Designing a small binder for a Streptomyces YbaB/EbfC protein

A surface built from helices, strands and loops poses a mixed chemical problem. On this target, a YbaB/EbfC family DNA-binding protein from Streptomyces, oily side chains lie beside charged groups and backbone atoms. A binder has to cover nonpolar surface without stranding polar groups away from water. The binder here is a 75-residue minibinder.

Target sequence: MVQLEQAREQAHRTQQALAEVSATATSRDRMVSATVDAQGAVTGLKFHSTRYRSMAAAELSAALLDTIRQAQDEATAQVSQLLQPVMPGGLDLGDALGGRGDLSEMLDAFTHGSLPGQRG

Starting binder: MSDEFDFDDADFGREDIELIRDAFAELIDKVDPATGRGLLRALPKFGIDFVDDDEDRRYLQDAVDEIRERFERRR

Predicted starting complex, target first:
Amino acid sequence: MVQLEQAREQAHRTQQALAEVSATATSRDRMVSATVDAQGAVTGLKFHSTRYRSMAAAELSAALLDTIRQAQDEATAQVSQLLQPVMPGGLDLGDALGGRGDLSEMLDAFTHGSLPGQRG
Amino acid sequence: MSDEFDFDDADFGREDIELIRDAFAELIDKVDPATGRGLLRALPKFGIDFVDDDEDRRYLQDAVDEIRERFERRR
Repeated sequence: MVQLEQAREQAHRTQQALAEVSATATSRDRMVSATVDAQGAVTGLKFHSTRYRSMAAAELSAALLDTIRQAQDEATAQVSQLLQPVMPGGLDLGDALGGRGDLSEMLDAFTHGSLPGQRG
Repeated sequence: MSDEFDFDDADFGREDIELIRDAFAELIDKVDPATGRGLLRALPKFGIDFVDDDEDRRYLQDAVDEIRERFERRR
């Protein structure tokens, strides 16, 4: 009874905290900022100057990617802190999430198959 | 109101949309599906607040649609 209730409560609190994750990063030249959610999905972009007008599309794309990656790294750190109490020992969640492309898949696995104490 | 741009938005127009469209088209090819979907959601929100001309707003929507088609074709 108590073990099941503790696991269920922790899963609910973790899911709520994950829904609140928001991370923002700014490019080195302060031209653009990107905001992402717990899944690493871009939820906002903000341009602070017209510096992009002197850039080729590839240059602007690289600046956007770098900025988005920085925001995703911050979101990964927040998610890692939220998931550490429920992860099995021996797995470094920070390293696993550093892959970026797997963040959404890891969160799906956590919510659908990784919850402690419940049968699938 | 939120300050989504920190520069004079009276200069924001079709040339800016074209540059951003081209950069996003390259970016969408390099990101994972979740990041790509988020980018496609963020693009129209930019234009709504900064583009007050119906022709430019339509042009922005066309650019978003083109990027979306490119993204979905690769999936």

All structures and outcomes below come from computation, not from measured binding. Each round edits the incumbent, the best binder so far, and is compared with it. Every edit refers to a binder position.

Round 1. Problem: A10, in the binder's opening loop, has no lasting contact with the target. What does A10I do? Solution: Predicted binding is essentially unchanged, and the starting design remains the incumbent. I10 rests against target S49 and T50, while binder D6 stops packing against target H48. One loop contact may simply have been traded for another.

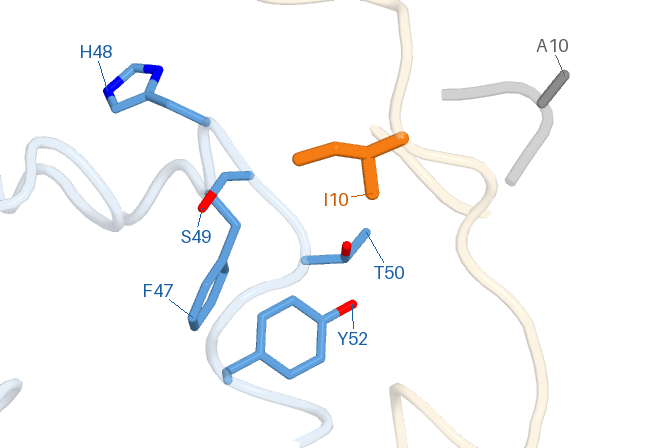
A10I near target H48, S49 and T50, with the old binder overlaid on the new pose, the old side chain gray, the new one orange and target residues blue. In every panel, a dashed line is a polar contact in that particular model; the text follows the consensus of the predictions, so the two can differ.

Round 2. Problem: Loop residue D11 makes a backbone hydrogen bond with target R53. In helix 2, A34 grazes target A41 and S104, and A42 grazes target V42. How does D11Y/A34V/A42I fare? Solution: The trio is predicted to strengthen binding and becomes the incumbent. Y11 only brushes R53, but V34 packs against A41 and I42 lies along target strand residues T43, G44 and L45. Binder L19 also gains target A57 and L60, while binder F7 loses S49 and T50. Larger nonpolar side chains plausibly fill space the alanines left open, though no single edit can be credited.

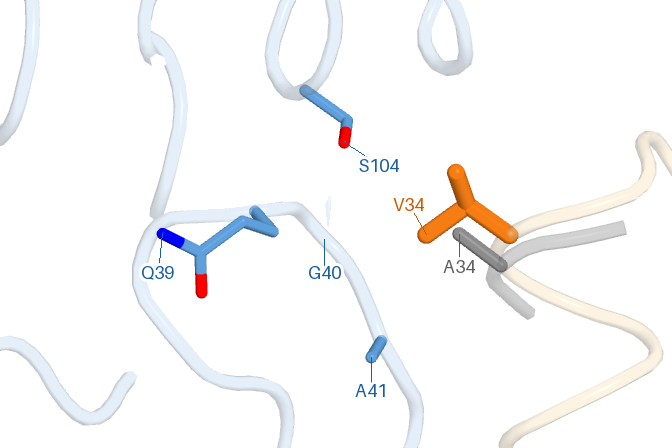
A34V beside target Q39, G40, A41 and S104.

Round 3. Problem: The ring of loop residue F7 lies against target F47. What follows from F7I? Solution: The variant is predicted to bind about as well, so F7 stays. I7 leaves F47 and lightly touches target H48 and S49, while binder L39 gains target I68. This ring contact appears dispensable at this stage.

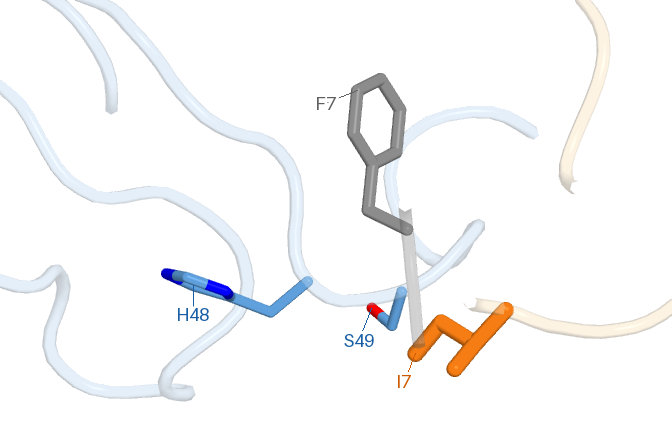
F7I near target H48 and S49, with the old binder overlaid on the new pose.

Round 4. Problem: F24, in helix 1, contacts target L45 and L64, one in a strand and the other in a helix. How does F24I compare? Solution: It is predicted to bind more weakly and is dropped. I24 only skims L64, and binder L19 shifts from target A57 and L60 toward R53. Isoleucine is nonpolar too, but probably too short to span both leucines.

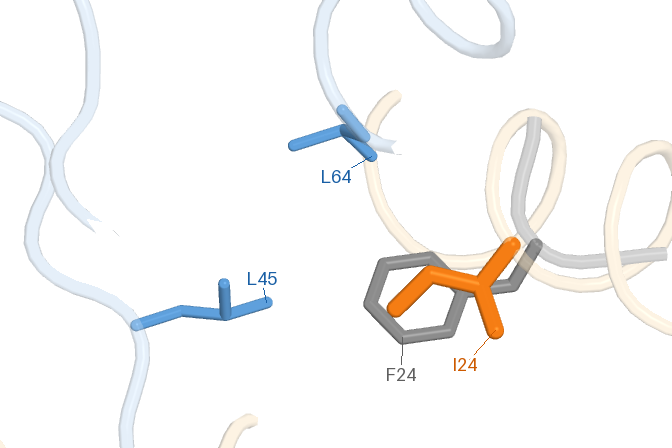
F24I with target L45 and L64.

Round 5. Problem: L27, in helix 1, sits against target L64 and L65 and makes a backbone hydrogen bond with target S61. What happens with L27H? Solution: The edit is predicted to weaken binding greatly, and L27 is retained. No reliable pose emerges, so new contacts cannot be assigned. A polar imidazole is likely a poor partner for two leucines, which offer its nitrogens no side-chain hydrogen bonds.

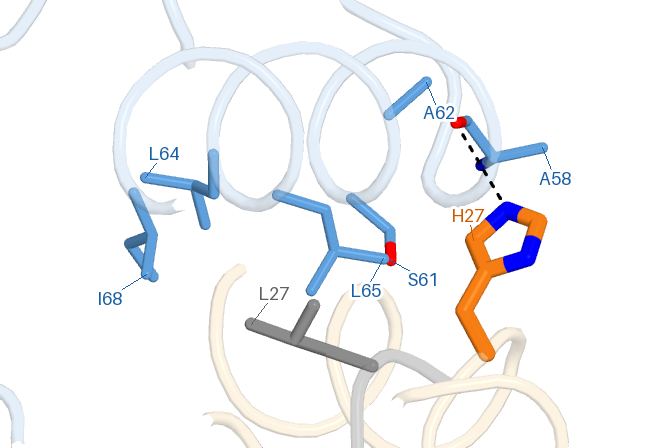
L27H near target S61, L64, L65 and I68.

Round 6. Problem: Loop residue F12 touches target Y52. In helix 1, L19 contacts target Y52, A57 and L60, and E26 contacts target A58 and S61. What is the effect of F12M/L19S/E26P? Solution: This combination is predicted to bind worse and is set aside. M12 has no persistent partner, S19 keeps only Y52, and P26 just grazes S61. Less nonpolar coverage could explain the result, as could a proline disturbing the helix, but their shares cannot be separated.

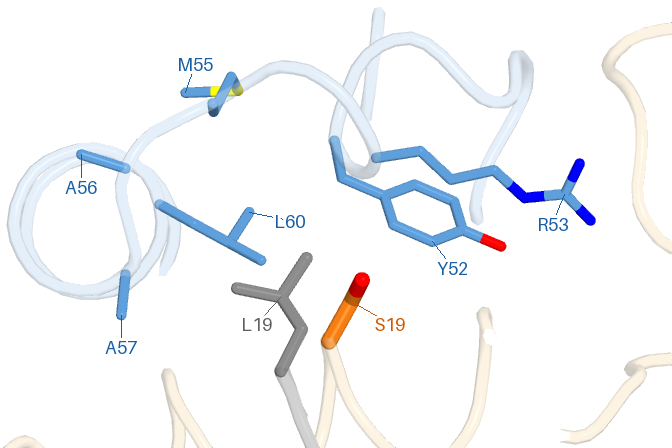
L19S near target Y52, A57 and L60.

Round 7. Problem: F50, in helix 2, makes no regular contact with the target. What does the added hydroxyl of F50Y do? Solution: The variant is predicted to bind more tightly and takes over as incumbent. Y50 lightly touches target K46 and F47, and binder F7 picks up target H48, S49 and T50. The hydroxyl may suit the polar backbone of the target strand, although such faint contact leaves the explanation tentative.

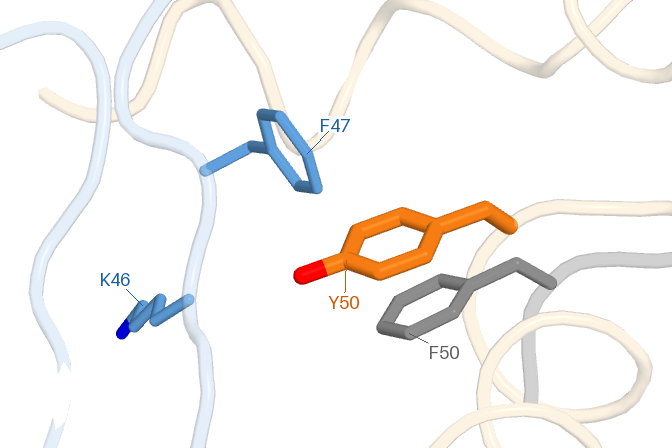
F50Y beside target K46 and F47.

Round 8. Problem: V34, in helix 2, rests on target A41. What comes of lengthening it with V34L? Solution: Predicted binding hardly moves, and V34 stays. L34 keeps A41 and also reaches target Q39. Extra contact with a polar loop residue seems to be worth little here.

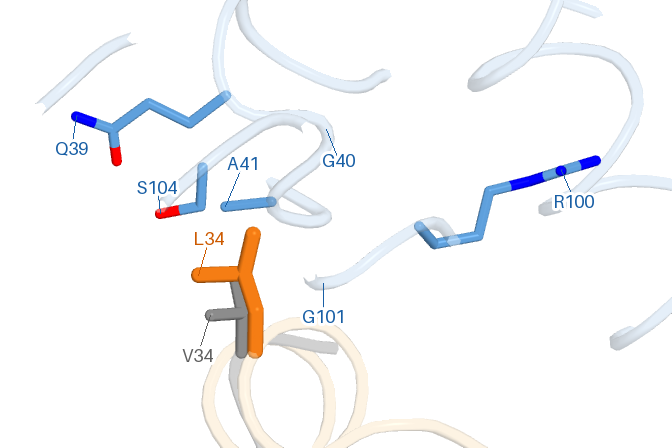
V34L near target Q39, G40 and A41.

Round 9. Problem: F24 bridges target L45 and L64 from helix 1. How does F24P fare? Solution: It is predicted to bind far worse and is discarded. The complex has no trustworthy pose. Like isoleucine, proline lacks the reach of the phenyl ring. It also lacks the backbone NH that a helix uses for hydrogen bonding, which may explain the larger loss.

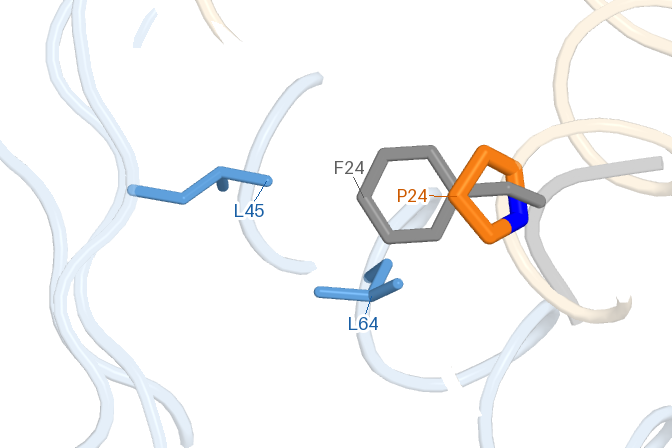
F24P with target L45 and L64.

Round 10. Problem: R75, the binder's last residue, has no sustained contact with the target. What does R75Q do? Solution: The edit is predicted to strengthen binding and joins the incumbent. Q75 finds no steady partner either. A positive charge is gone, but the contacts do not explain the gain.

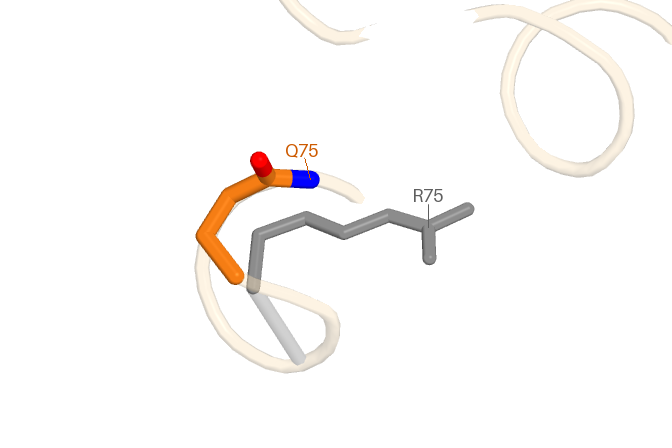
R75Q, with no target residue close enough to be drawn.

Round 11. Problem: Loop residue V31 brushes target L65 and R69. In helix 2, L39 contacts target V42 and I68, and I42 covers the target strand up to L45, starting beside it at V42. What results from V31H/L39K/I42V? Solution: The set is predicted to bind much more weakly, leaving the incumbent in place. No dependable pose is found. Putting a charged lysine against two nonpolar side chains is a plausible cause, but the histidine and the shortening at binder position 42 may contribute.

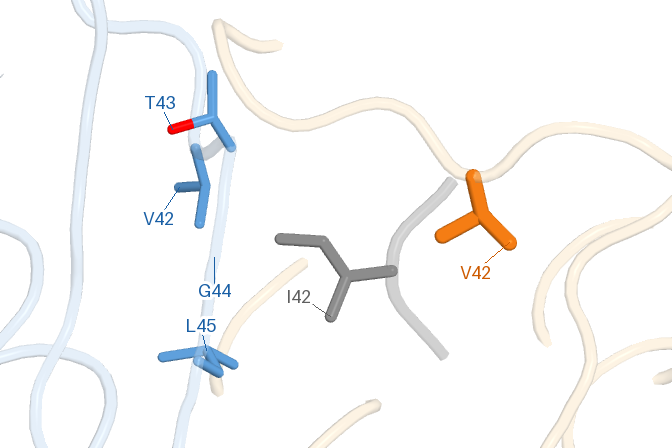
I42V beside target V42, T43, G44 and L45, with the variant overlaid on the earlier design's pose.

Round 12. Problem: F12 now touches target F47 and Y52, loop residue D32 forms a salt bridge with target R69, and L39 contacts target V42 and I68. How does F12L/D32A/L39K compare? Solution: These edits are predicted to weaken binding severely and are not kept. The pose is again too uncertain to read. Alanine cannot form the salt bridge, and leucine has no aromatic ring. L39K is common to this round and the previous one, which casts suspicion on the lysine without isolating it.

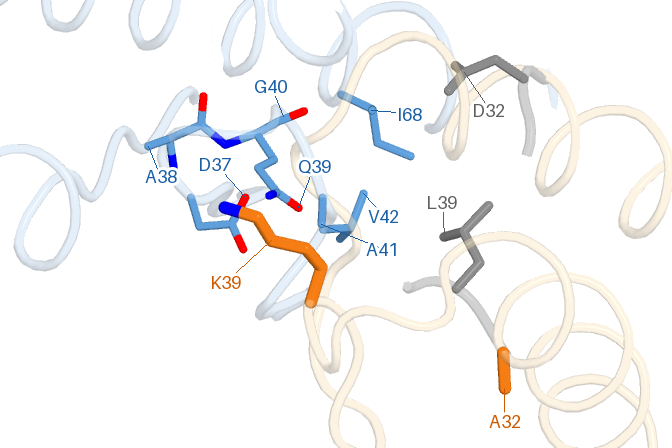
L39K and D32A near target A41, V42 and I68, with the variant overlaid on the earlier design's pose.

Round 13. Problem: F12 contacts target F47 and Y52, I20 in helix 1 contacts target F47, and I42 lies along target V42 through L45. What about F12L/I20V/I42Q? Solution: The variant is predicted to bind worse, so the incumbent stands. L12 keeps only Y52, and V20 has no stable contact. Q42 packs along T43 through L45 and hydrogen bonds to the T43 backbone. Binder Y50 loses the packing and backbone hydrogen bond it now has with F47 in the incumbent. Losing several contacts around F47 may outweigh the new hydrogen bond, though the edits act together.

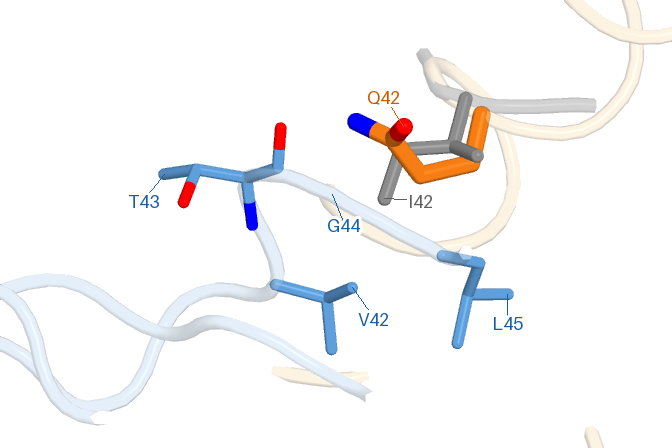
I42Q along target V42, T43, G44 and L45.

Round 14. Problem: I20 meets target F47 from helix 1. What changes with its isomer, in I20L? Solution: The two designs are predicted to bind about equally, and I20 remains. L20 also packs against F47, suggesting that either branching pattern serves at this size.

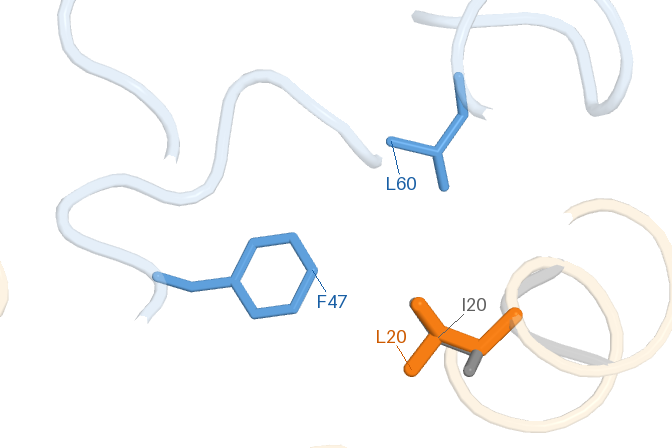
I20L near target F47 and L60.

Round 15. Problem: L19, in helix 1, nestles against target Y52, A57 and L60. What does the aromatic edit L19F do? Solution: It is predicted to weaken binding and is not carried forward. F19 touches Y52 and R53 but gives up A57 and L60. Binder Y11 loses its backbone hydrogen bond with target R53, and binder F12 loses target F47. The flat ring probably cannot settle where leucine fits.

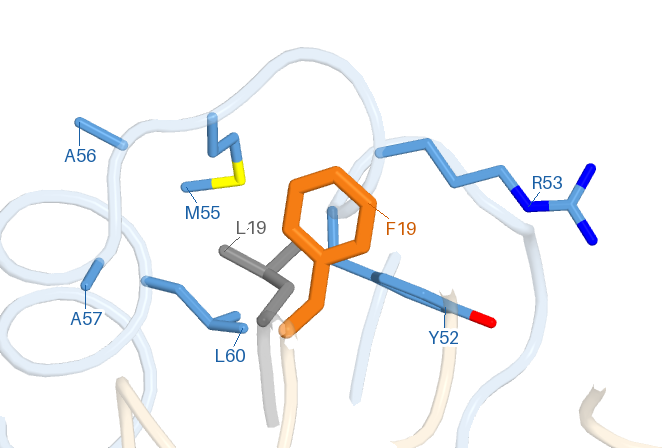
L19F near target Y52, R53, A57 and L60.

Round 16. Problem: L19 still contacts target Y52, A57 and L60. How does L19W fare? Solution: Tryptophan is predicted to bind far more weakly, so leucine stays. W19 retains only Y52. Binder A23 loses target A57 and binder F12 loses target F47, while a new salt bridge between binder D6 and target K46 evidently fails to compensate. Serine, phenylalanine and tryptophan all lose A57 and L60, suggesting that this spot needs a particular shape more than bulk.

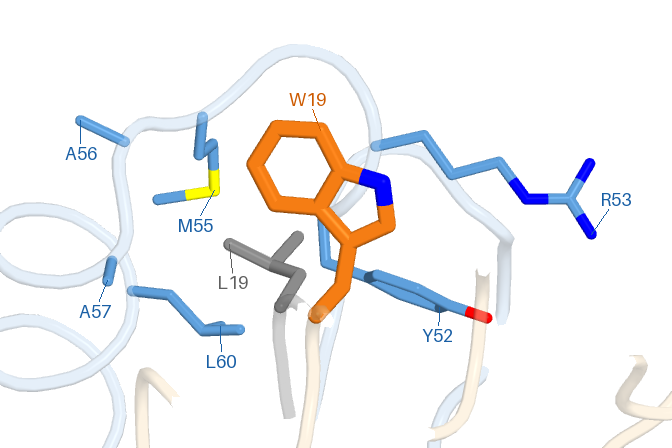
L19W near target Y52, R53, A57 and L60.

Round 17. Problem: F46, in helix 2, leans on target L45 and F47. What is the effect of F46L? Solution: Predicted binding stays roughly level, and F46 is retained. L46 keeps only F47. Binder I20 loses that same target residue, while binder A23 gains a backbone hydrogen bond with target S61. A nonpolar side chain may be enough here, with or without a ring.

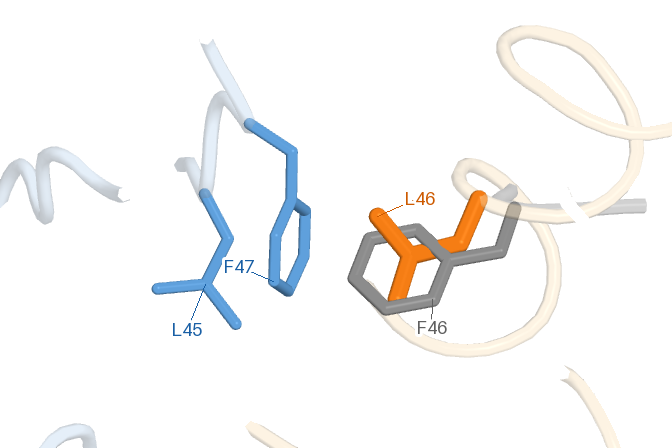
F46L with target L45 and F47.

The best design overall is the incumbent from round 10, carrying D11Y/A34V/A42I/F50Y/R75Q. It is predicted to bind far better than the start, and its interface is modelled with confidence.

Final binder: MSDEFDFDDAYFGREDIELIRDAFAELIDKVDPVTGRGLLRILPKFGIDYVDDDEDRRYLQDAVDEIRERFERRQ

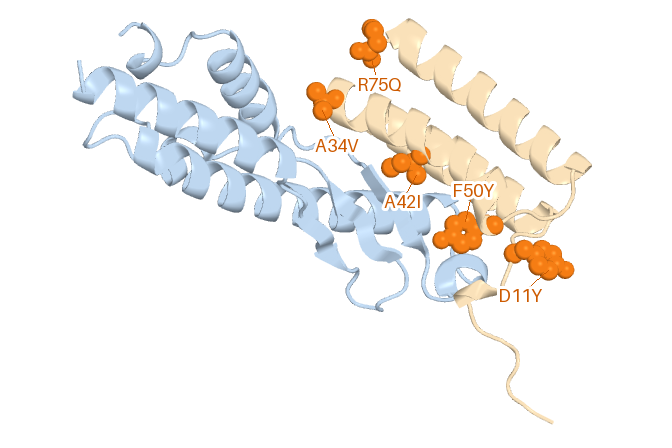
The whole final complex, with the target pale blue, the binder pale orange and the side chains that differ from the start shown as orange spheres.

The predictions favor a well-fitted nonpolar face on binder helix 1. They call for leucine at 19 against target Y52, A57 and L60, phenylalanine at 24 across target L45 and L64, and leucine at 27 against target L64 and L65. On helix 2, they favor L39 against target V42 and I68, I42 along the target strand and V34 on target A41, although that evidence rests largely on combined edits.

Target F47 is surrounded by binder F7, F12, I20, F46 and Y50. Tyrosine is preferred to phenylalanine at 50, and in the final model it hydrogen bonds to the F47 backbone. Isoleucine at 7 and leucine at 20 or 46 are each tolerated. The final model also pairs binder D16 and D32 with target R53 and R69, and binder T35 with target Q72, but none of these polar contacts is tested alone. Glutamine is favored over arginine at 75 for no evident structural reason.

The predictions argue against aromatic bulk at binder position 19, shorter side chains or proline at 24, histidine at 27 and, less certainly, lysine at 39. Extra loop contacts from positions 10 and 34 bring no predicted gain by themselves, so the priority is close nonpolar fit against the target's helix and strand.